A phenylalanine in a lysine-rich loop was the only aromatic residue of the site addressed on the target, an NFACT RNA-binding domain-containing protein. The binder was a nanobody (VHH). All structures and binding effects described here were inferred by computation, and none was observed experimentally.

Target sequence: MKTLYIDNYTYRIGANAKENDQLIESSDKLDTWFHLDDLPSCHGIINCPIDKLSKQIIYLCAINIKKNSKFKKICNVKVVYTQIENIKKTDKLGEVQLLKKCKTILV

Starting nanobody sequence: QVQLVESGGGLVQAGGSLRLSCAASGITFRIDLMAWYRQDPGKQRALVARITRGGRAFYDDSVKGRFTISRDNAKNTVHLQMNSLKPEDTAVYYCNALMADIDKDYWGQGTQVTVSS

Co-folded model of the target and the binder:
């Protein structure tokens, strides 16, 4: 489990499927979740509602997901982000399903 | 031995259409990303379009709305539908496939696209 402190917020990144599940289960429904769009990725969660995040903080959260992925050298990778209430865990460890269309940022 | 083979290039008049195809063979690892690049003489290869296994596409701004990338995971093929072609689209087009699990990508030999006015 990797922890970053951004302003007054705590950003946590799961290191494996077990940590990703534990991180989601321990997070508030309004916390903001980050993941690579349709690519294998760790999960990042910041303890802040999405509408209170600045664009700079969103970028920092997104770039750290890419840097901790197998796609760190690829330009213009899309990162999806949404609040925990809009994701649902599947029966596969560390996997989630998006309940609605989510916001994205290129990094 | 992994091989990528492009086809579908050629000469076409401005405003016309072409469909590029690329078939990958010898695949032993998952292909995470398939892409089309272009190369102009004396320049580095530039990304035109990229697609994930689930169909999420990214396009260079110059081709957005005119080109459509697609892939068939069962056949390990990727296609580029090129519509409303312009003389500026003239280049050699290369297929690329990335296998992230082994940190390796592969390139085809390229197919020439020439758009006349």
């Amino acid at each position: 489990m990797k922890t970053l402190y951004i302003d007054n917020y705590t950003y946590r990144i799961g290191a494996n499927a077990k940590e990703n599940d534990q991180l989601i289960e321990s997070s508030d429904k309004l916390d903001t979740w980050f993941h690579l769009d349709d690519l294998p990725s760790c999960h990042g969660i910041i303890n802040c509602p999405i509408d209170k995040l600045s664009k700079q903080i969103i970028y920092l959260c997104a770039i750290n997901i890419k840097k901790n992925s197998k796609f760190k050298k690829i330009c213009n990778v899309k990162v999806v982000y949404t609040q925990i209430e809009n994701i649902k865990k599947t029966d596969k460890l560390g996997e989630v399903q998006l309940l609605k269309k989510c916001k994205t940022i290129l990094v | 031995q992994v091989q990528l083979v492009e086809s579908g290039g050629g000469l076409v008049q401005a405003g016309g259409s072409l469909r590029l195809s690329c078939a990958a063979s010898g695949i032993t690892f998952r292909i995470d990303l398939m892409a089309w690049y272009r190369q102009d003489p004396g320049k580095q290869r530039a990304l035109v379009a990229r697609i994930t296994r689930g169909g999420r596409a990214f396009y260079d701004d110059s081709v957005k709305g005119r080109f459509t990338i697609s892939r068939d995971n069962a056949k390990n093929t990727v296609h580029l539908q090129m519509n409303s072609l312009k003389p500026e689209d003239t280049a050699v087009y290369y297929c690329n496939a990335l296998m992230a699990d082994i940190d390796k990508d592969y390139w085809g030999q390229g197919t020439q696209v020439t758009v006349s006015s």

In the starting model, that phenylalanine, target F71, lay against binder D32, L33, L98 and A100, while CDR2 reached the target's acidic pair, D37 and D38. Each mutant was made from and compared with the parent sequence, meaning the best design up to that point.

## Mutant 1: D101E

D101E in CDR3 left the modelled interface essentially unchanged. The aspartate had formed a salt bridge with target K70, whereas the longer glutamate engaged that lysine through a backbone hydrogen bond. One polar contact apparently served as well as the other, and the parent sequence was kept.

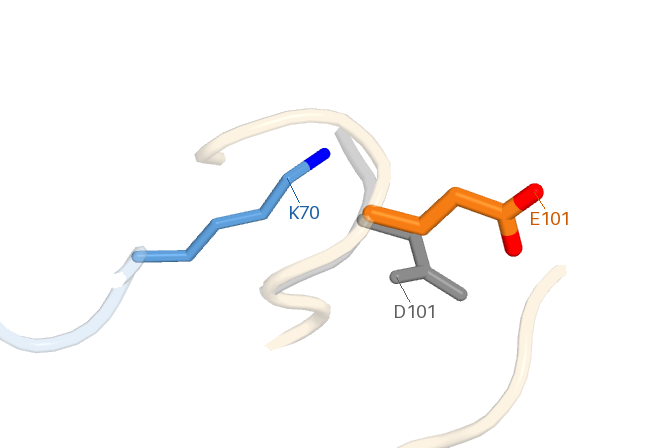
D101E beside target K70, with the old side chain in gray, the new one in orange and the target in blue. In every panel, a dashed line is a polar contact in that particular model; only those that persist from model to model count as bonds in the text.

## Mutant 2: A57T

With A57T in CDR2, the modelled interface neither improved nor deteriorated. Alanine had made no stable contact, and the slightly larger threonine only grazed target K78. The substitution was not adopted at this step.

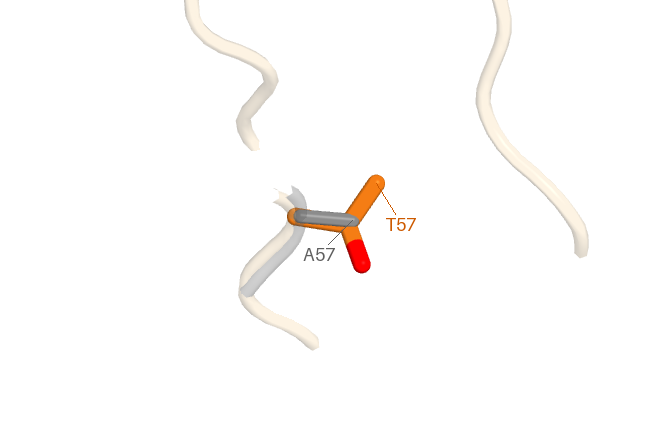
A57T, with no target residue near enough to be drawn.

## Mutant 3: A57T, L98F, D101E

Combining A57T, L98F and D101E improved the modelled interface, and this mutant became the parent sequence. In CDR3, L98 had rested against target F71 and I74; phenylalanine kept both contacts and also reached target K73. Binder E101 held the salt bridge to target K70, and binder T57 brushed target K78. Elsewhere, binder D103 gained a salt bridge to target K73, while binder T52 lost its packing against target D38.

The broader aromatic surface plausibly fitted the target loop better. However, L98F was not tested alone, so cooperation with the two individually neutral substitutions could not be excluded.

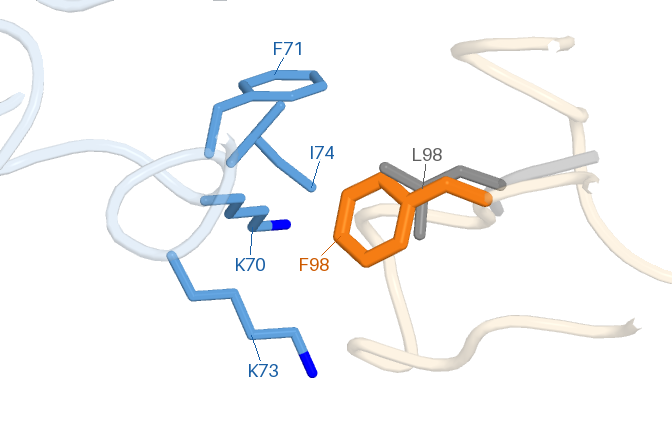
L98F among target K70, F71, K73 and I74.

## Mutant 4: T52I, G54K, F98Q

T52I, G54K and F98Q together caused the modelled interface to deteriorate sharply. No reliable binding pose was obtained, so only the former contacts could be examined. Binder T52 and the G54 backbone had both hydrogen-bonded to target D38, and binder F98 had covered target F71, K73 and I74. Isoleucine removed a hydroxyl, lysine added bulk, and glutamine replaced a nonpolar ring with an amide. Any of these could have contributed.

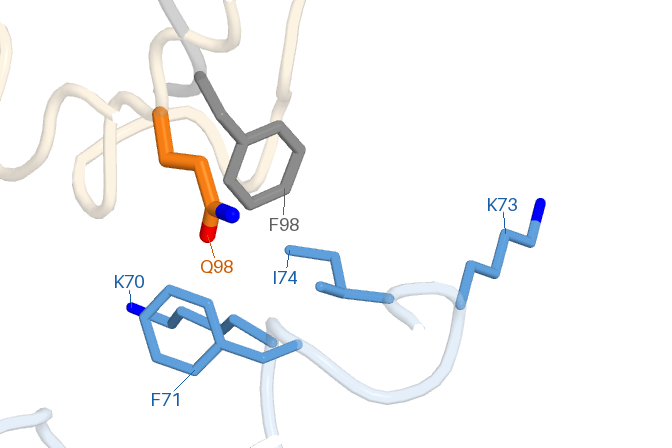
F98Q with target K70, F71, K73 and I74.

## Mutant 5: R30I, F98Y, A100W

After R30I, F98Y and A100W, the modelled interface deteriorated greatly, and the nanobody could not be placed with confidence. Binder R30 had only skimmed target P40, but binder F98 and A100 had both met target F71, with A100 also against target K70. An added hydroxyl and a large indole may have overcrowded this patch, although the three effects were not separated.

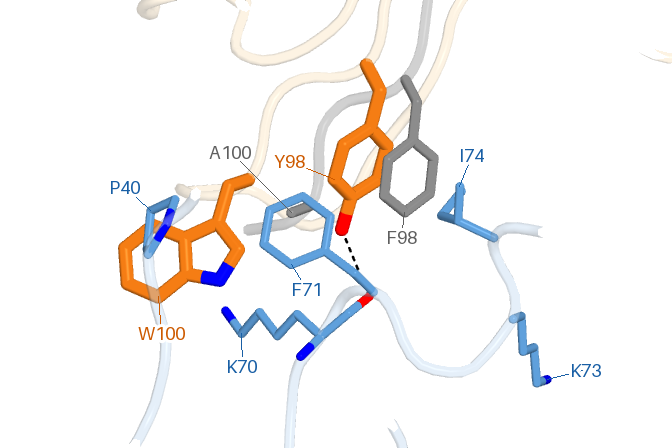
F98Y and A100W, shown with target P40, K70, F71, K73 and I74.

## Mutant 6: G54D

G54D alone produced a large deterioration of the modelled interface. The backbone hydrogen bond from this CDR2 glycine to target D38 gave way to an aspartate pressed against the same residue, and binder R56 lost its packing against target D37. Repulsion between the neighbouring carboxylates was the likeliest explanation.

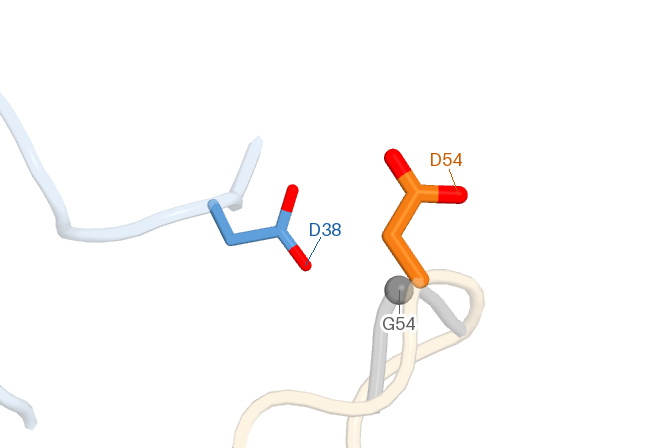
G54D next to target D38.

## Mutant 7: D32I

When D32I was introduced into CDR1, the modelled interface deteriorated severely. The aspartate had lain against target F71, a seemingly suitable partner for isoleucine, yet the mutant gave no dependable pose. The contacts did not explain this result; a need for polarity or an intolerance of β-branching remained possible.

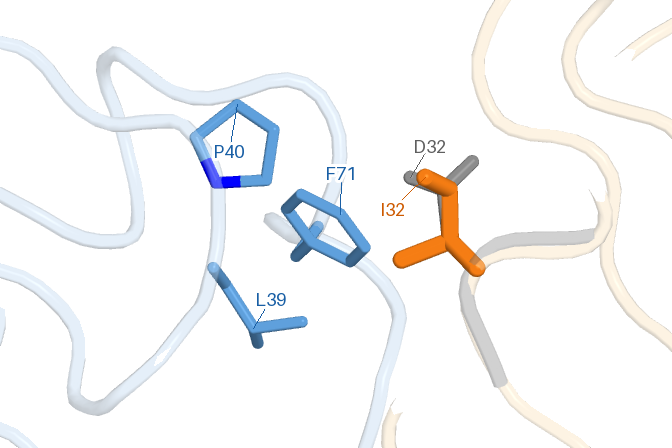
D32I superposed on the parent pose, near target L39, P40 and F71.

## Mutant 8: T52Y, T57E, D105S

The substitutions T52Y, T57E and D105S led to a steep deterioration of the modelled interface and left the pose unresolved. Binder T57 and D105 had been marginal neighbours of target K78 and K73, respectively, whereas binder T52 had hydrogen-bonded to target D38 and leaned on target L39. Tyrosine may have been too long to put its hydroxyl in the same place, but its effect was not isolated.

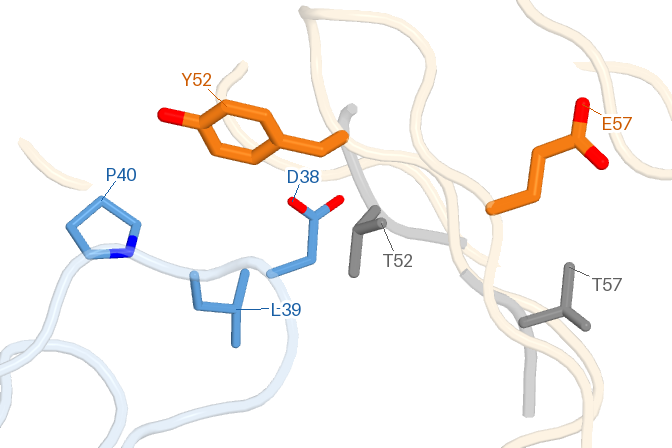
T52Y and T57E with target D38, L39 and P40.

## Mutant 9: T52D, R56P, F98V

With T52D, R56P and F98V, the modelled interface deteriorated heavily, and no credible complex emerged. T52D introduced an acid where the binder had hydrogen-bonded to target D38. R56P removed the arginine paired with target D37 and constrained the backbone, while F98V offered less surface to target F71, K73 and I74. The loss could not be apportioned among them.

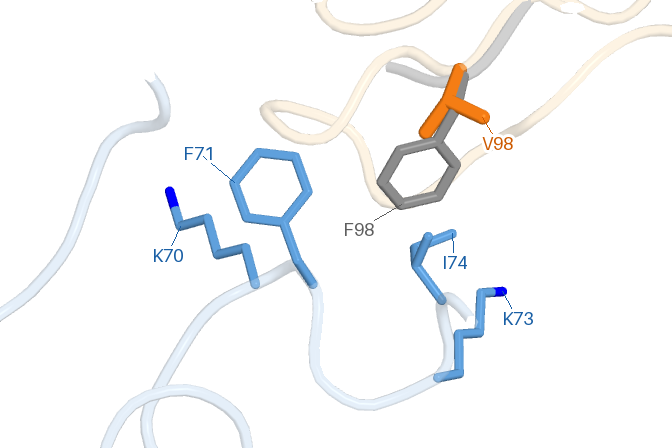
F98V overlaid on the parent pose, with target K70, F71, K73 and I74.

## Mutant 10: T52K

The single substitution T52K made the modelled interface deteriorate drastically, leaving no trustworthy pose. Although lysine was complementary in charge to target D38, it did not stand in for threonine. The position probably required a compact side chain able to hydrogen-bond to D38 while fitting against target L39.

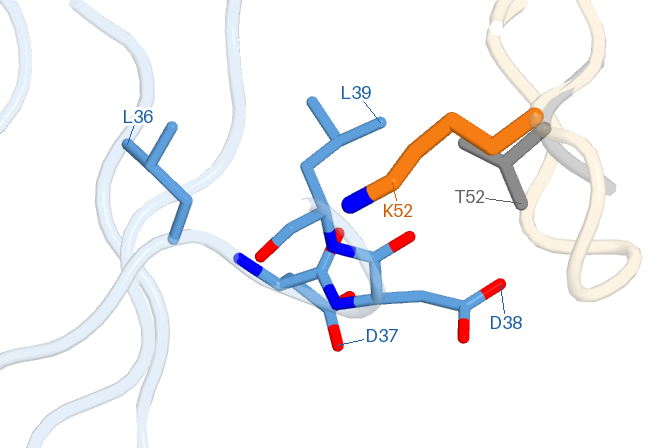
T52K placed on the parent pose, beside target L36, D37, D38 and L39.

## Mutant 11: L33M, R50K, T52H

L33M, R50K and T52H brought a major deterioration of the modelled interface, with the binding geometry undetermined. Binder L33 had contacted target L39, F71 and I74, and binder R50 had hydrogen-bonded to the backbone of target C75 and N76. Lysine preserved the charge but perhaps not the spread of donors offered by arginine. The simultaneous loss of binder T52 prevented a separate verdict on either conservative substitution.

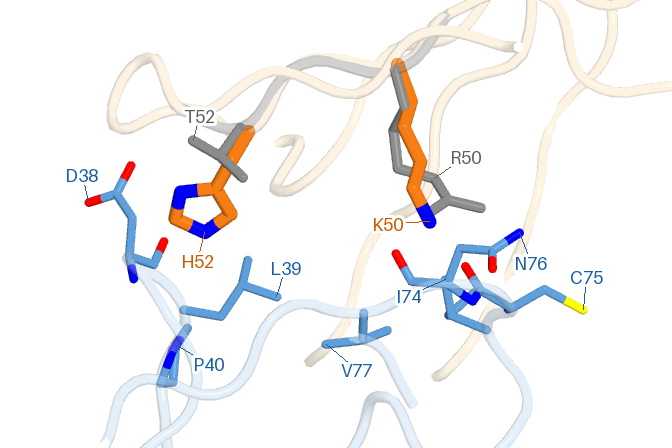
R50K and T52H on the parent pose, with target D38 to P40 and I74 to V77.

## Mutant 12: L33R, F98A, D103P

On introduction of L33R, F98A and D103P, the modelled interface deteriorated profoundly, and no convincing pose was found. Binder L33 and F98 had shared target F71 and I74; the mutant put a charge at one position and removed the ring from the other. Proline also eliminated the carboxylate that had paired with target K73. Both packing and charge complementarity presumably suffered.

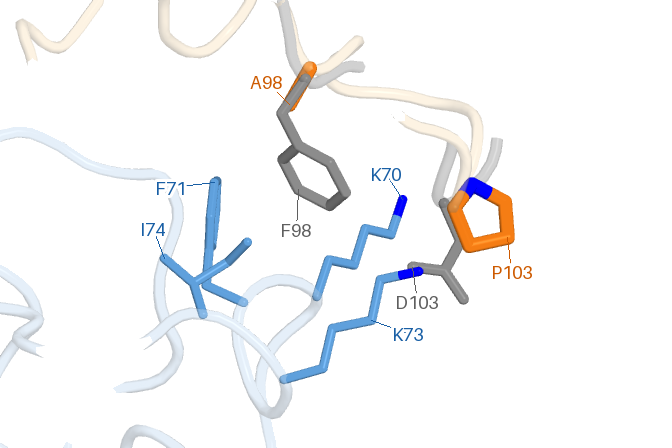
D103P and F98A mapped onto the parent pose, with target K70, F71, K73 and I74.

## Mutant 13: F58Y

F58Y made no appreciable difference to the quality of the modelled interface. Tyrosine preserved the ring's contacts with target N76 and L106 and added a hydrogen bond to N76. That bond may merely have repaid the cost of removing water from the hydroxyl. The parent sequence kept phenylalanine.

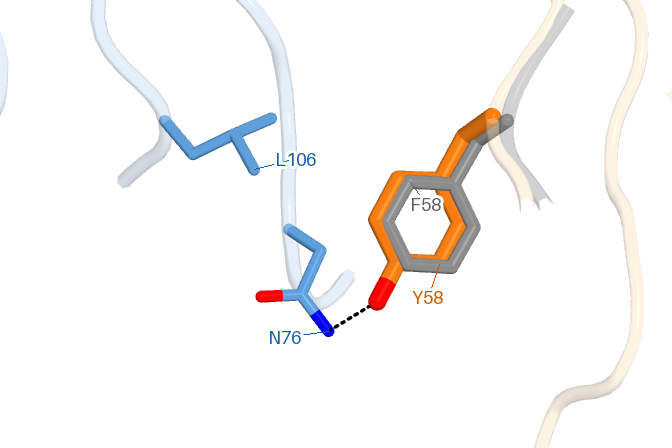
F58Y against target N76 and L106.

## Mutant 14: R30K, D32E, D105E

Under the charge-conserving substitutions R30K, D32E and D105E, the modelled interface held level, and the mutant was not carried forward. Binder E32 still lay against target F71, while K30 and E105 lost their predecessors' faint contacts with target P40 and K73. The backbone hydrogen bond from binder G54 to target D38 also disappeared, suggesting that its loss alone had not accounted for the G54D result.

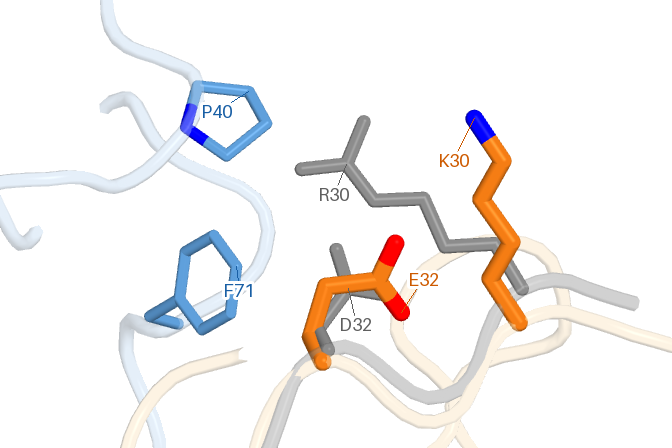
D32E and R30K near target P40 and F71.

## Mutant 15: R53S, R56E, F58L

R53S, R56E and F58L jointly made the modelled interface deteriorate. Binder position 53 remained at the fringe of target D38. Binder E56 still packed against target D37 and D38, but the salt bridge to D37 became a close approach of like charges. Binder L58 retained target L106 and lost N76. Repulsion and reduced packing were both plausible causes.

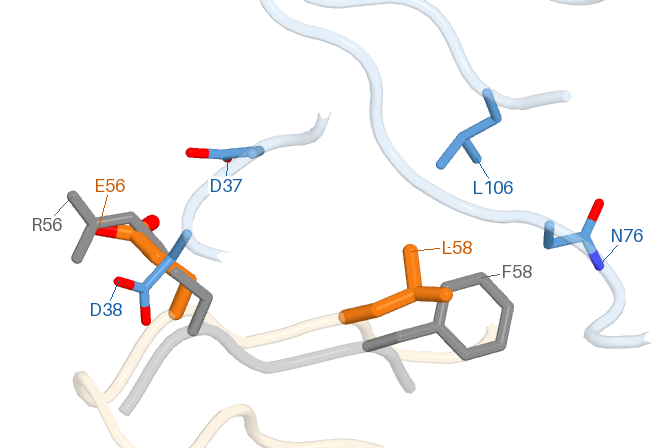
R56E and F58L with target D37, D38, N76 and L106.

## Mutant 16: R56S

With R56S alone, the modelled interface improved, and the substitution entered the parent sequence. Arginine had packed against target D37 and D38 and formed a salt bridge with D37. Serine instead hydrogen-bonded to D37, and binder T52 regained its packing against target D38. A small, neutral donor may have let CDR2 settle more closely against the acidic loop than the long, flexible arginine had allowed.

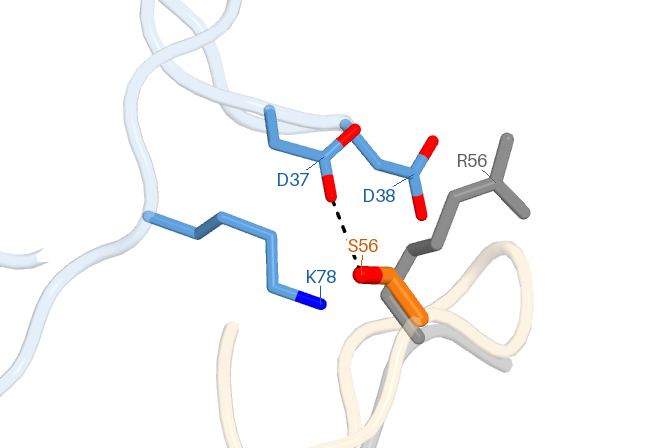
R56S with target D37, D38 and K78.

## Mutant 17: G55R, T57I, D105H

G55R, T57I and D105H yielded a modelled interface on a par with that of the parent sequence, which was retained. Binder position 55 stayed in only glancing contact with target D38, and position 105 shifted its light contact from target K73 to I74. Isoleucine kept the hydrogen bond that binder T57 now made to target K78, as expected of a backbone interaction.

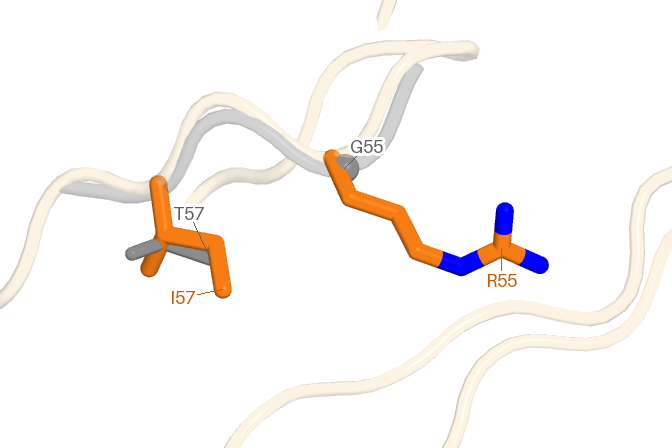
T57I and G55R, with no target residue close enough to appear.

## Mutant 18: G54Y, F58L, D105K

In the mutant carrying G54Y, F58L and D105K, the modelled interface deteriorated. Binder Y54 packed against target D38 in place of the glycine's backbone hydrogen bond, and binder L58 again lost target N76. Binder K105 merely brushed target K73 and I74, and new packing of binder S56 against target D38 did not compensate. F58L had now appeared in two poorer mutants, which suggested, without establishing, a preference for the ring.

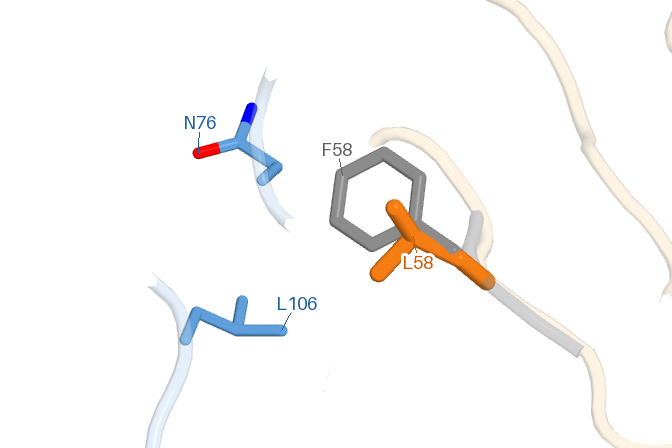
F58L beside target N76 and L106.

## Final design and preferences of the target

The best design overall was mutant 16, which carried R56S, A57T, L98F and D101E. Its modelled interface was greatly improved over the start, although predicted with only moderate confidence.

Final nanobody sequence: QVQLVESGGGLVQAGGSLRLSCAASGITFRIDLMAWYRQDPGKQRALVARITRGGSTFYDDSVKGRFTISRDNAKNTVHLQMNSLKPEDTAVYYCNAFMAEIDKDYWGQGTQVTVSS

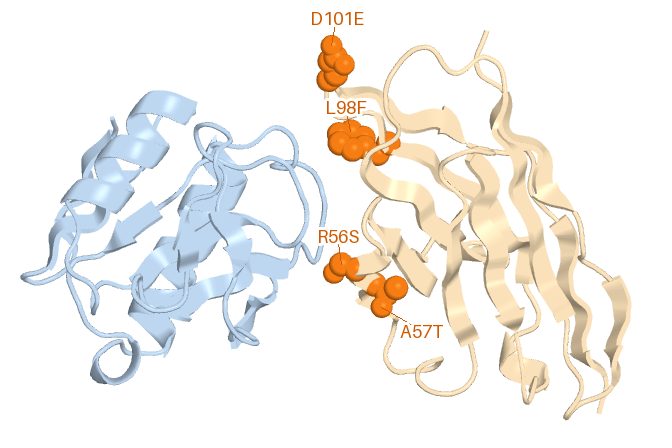
The final complex, with the target in pale blue, the binder in pale orange and side chains differing from the start as orange spheres.

Around target F71 and I74, the predictions favored a nonpolar cluster of binder L33, F98 and a small A100, bordered by an acidic residue at position 32 and by D103 paired with target K73. At target D37 and D38, they favored small, neutral binder residues: hydroxyl-bearing T52 and S56, with glycine at 54. Binder R50 held the backbone of target C75 and N76, and either phenylalanine or tyrosine at binder position 58 covered target N76 and L106. Binder positions 30, 55, 57, 101 and 105 accepted some variation.

The predictions disfavored isoleucine at binder position 32, acids facing the target's aspartates, and every mutant that replaced binder T52, even with an oppositely charged partner for target D38. Mutants that replaced binder L33, R50 or F98 also fared poorly, though always alongside other substitutions. At the acidic loop, close-fitting hydrogen-bond donors were predicted to serve better than long, positively charged side chains.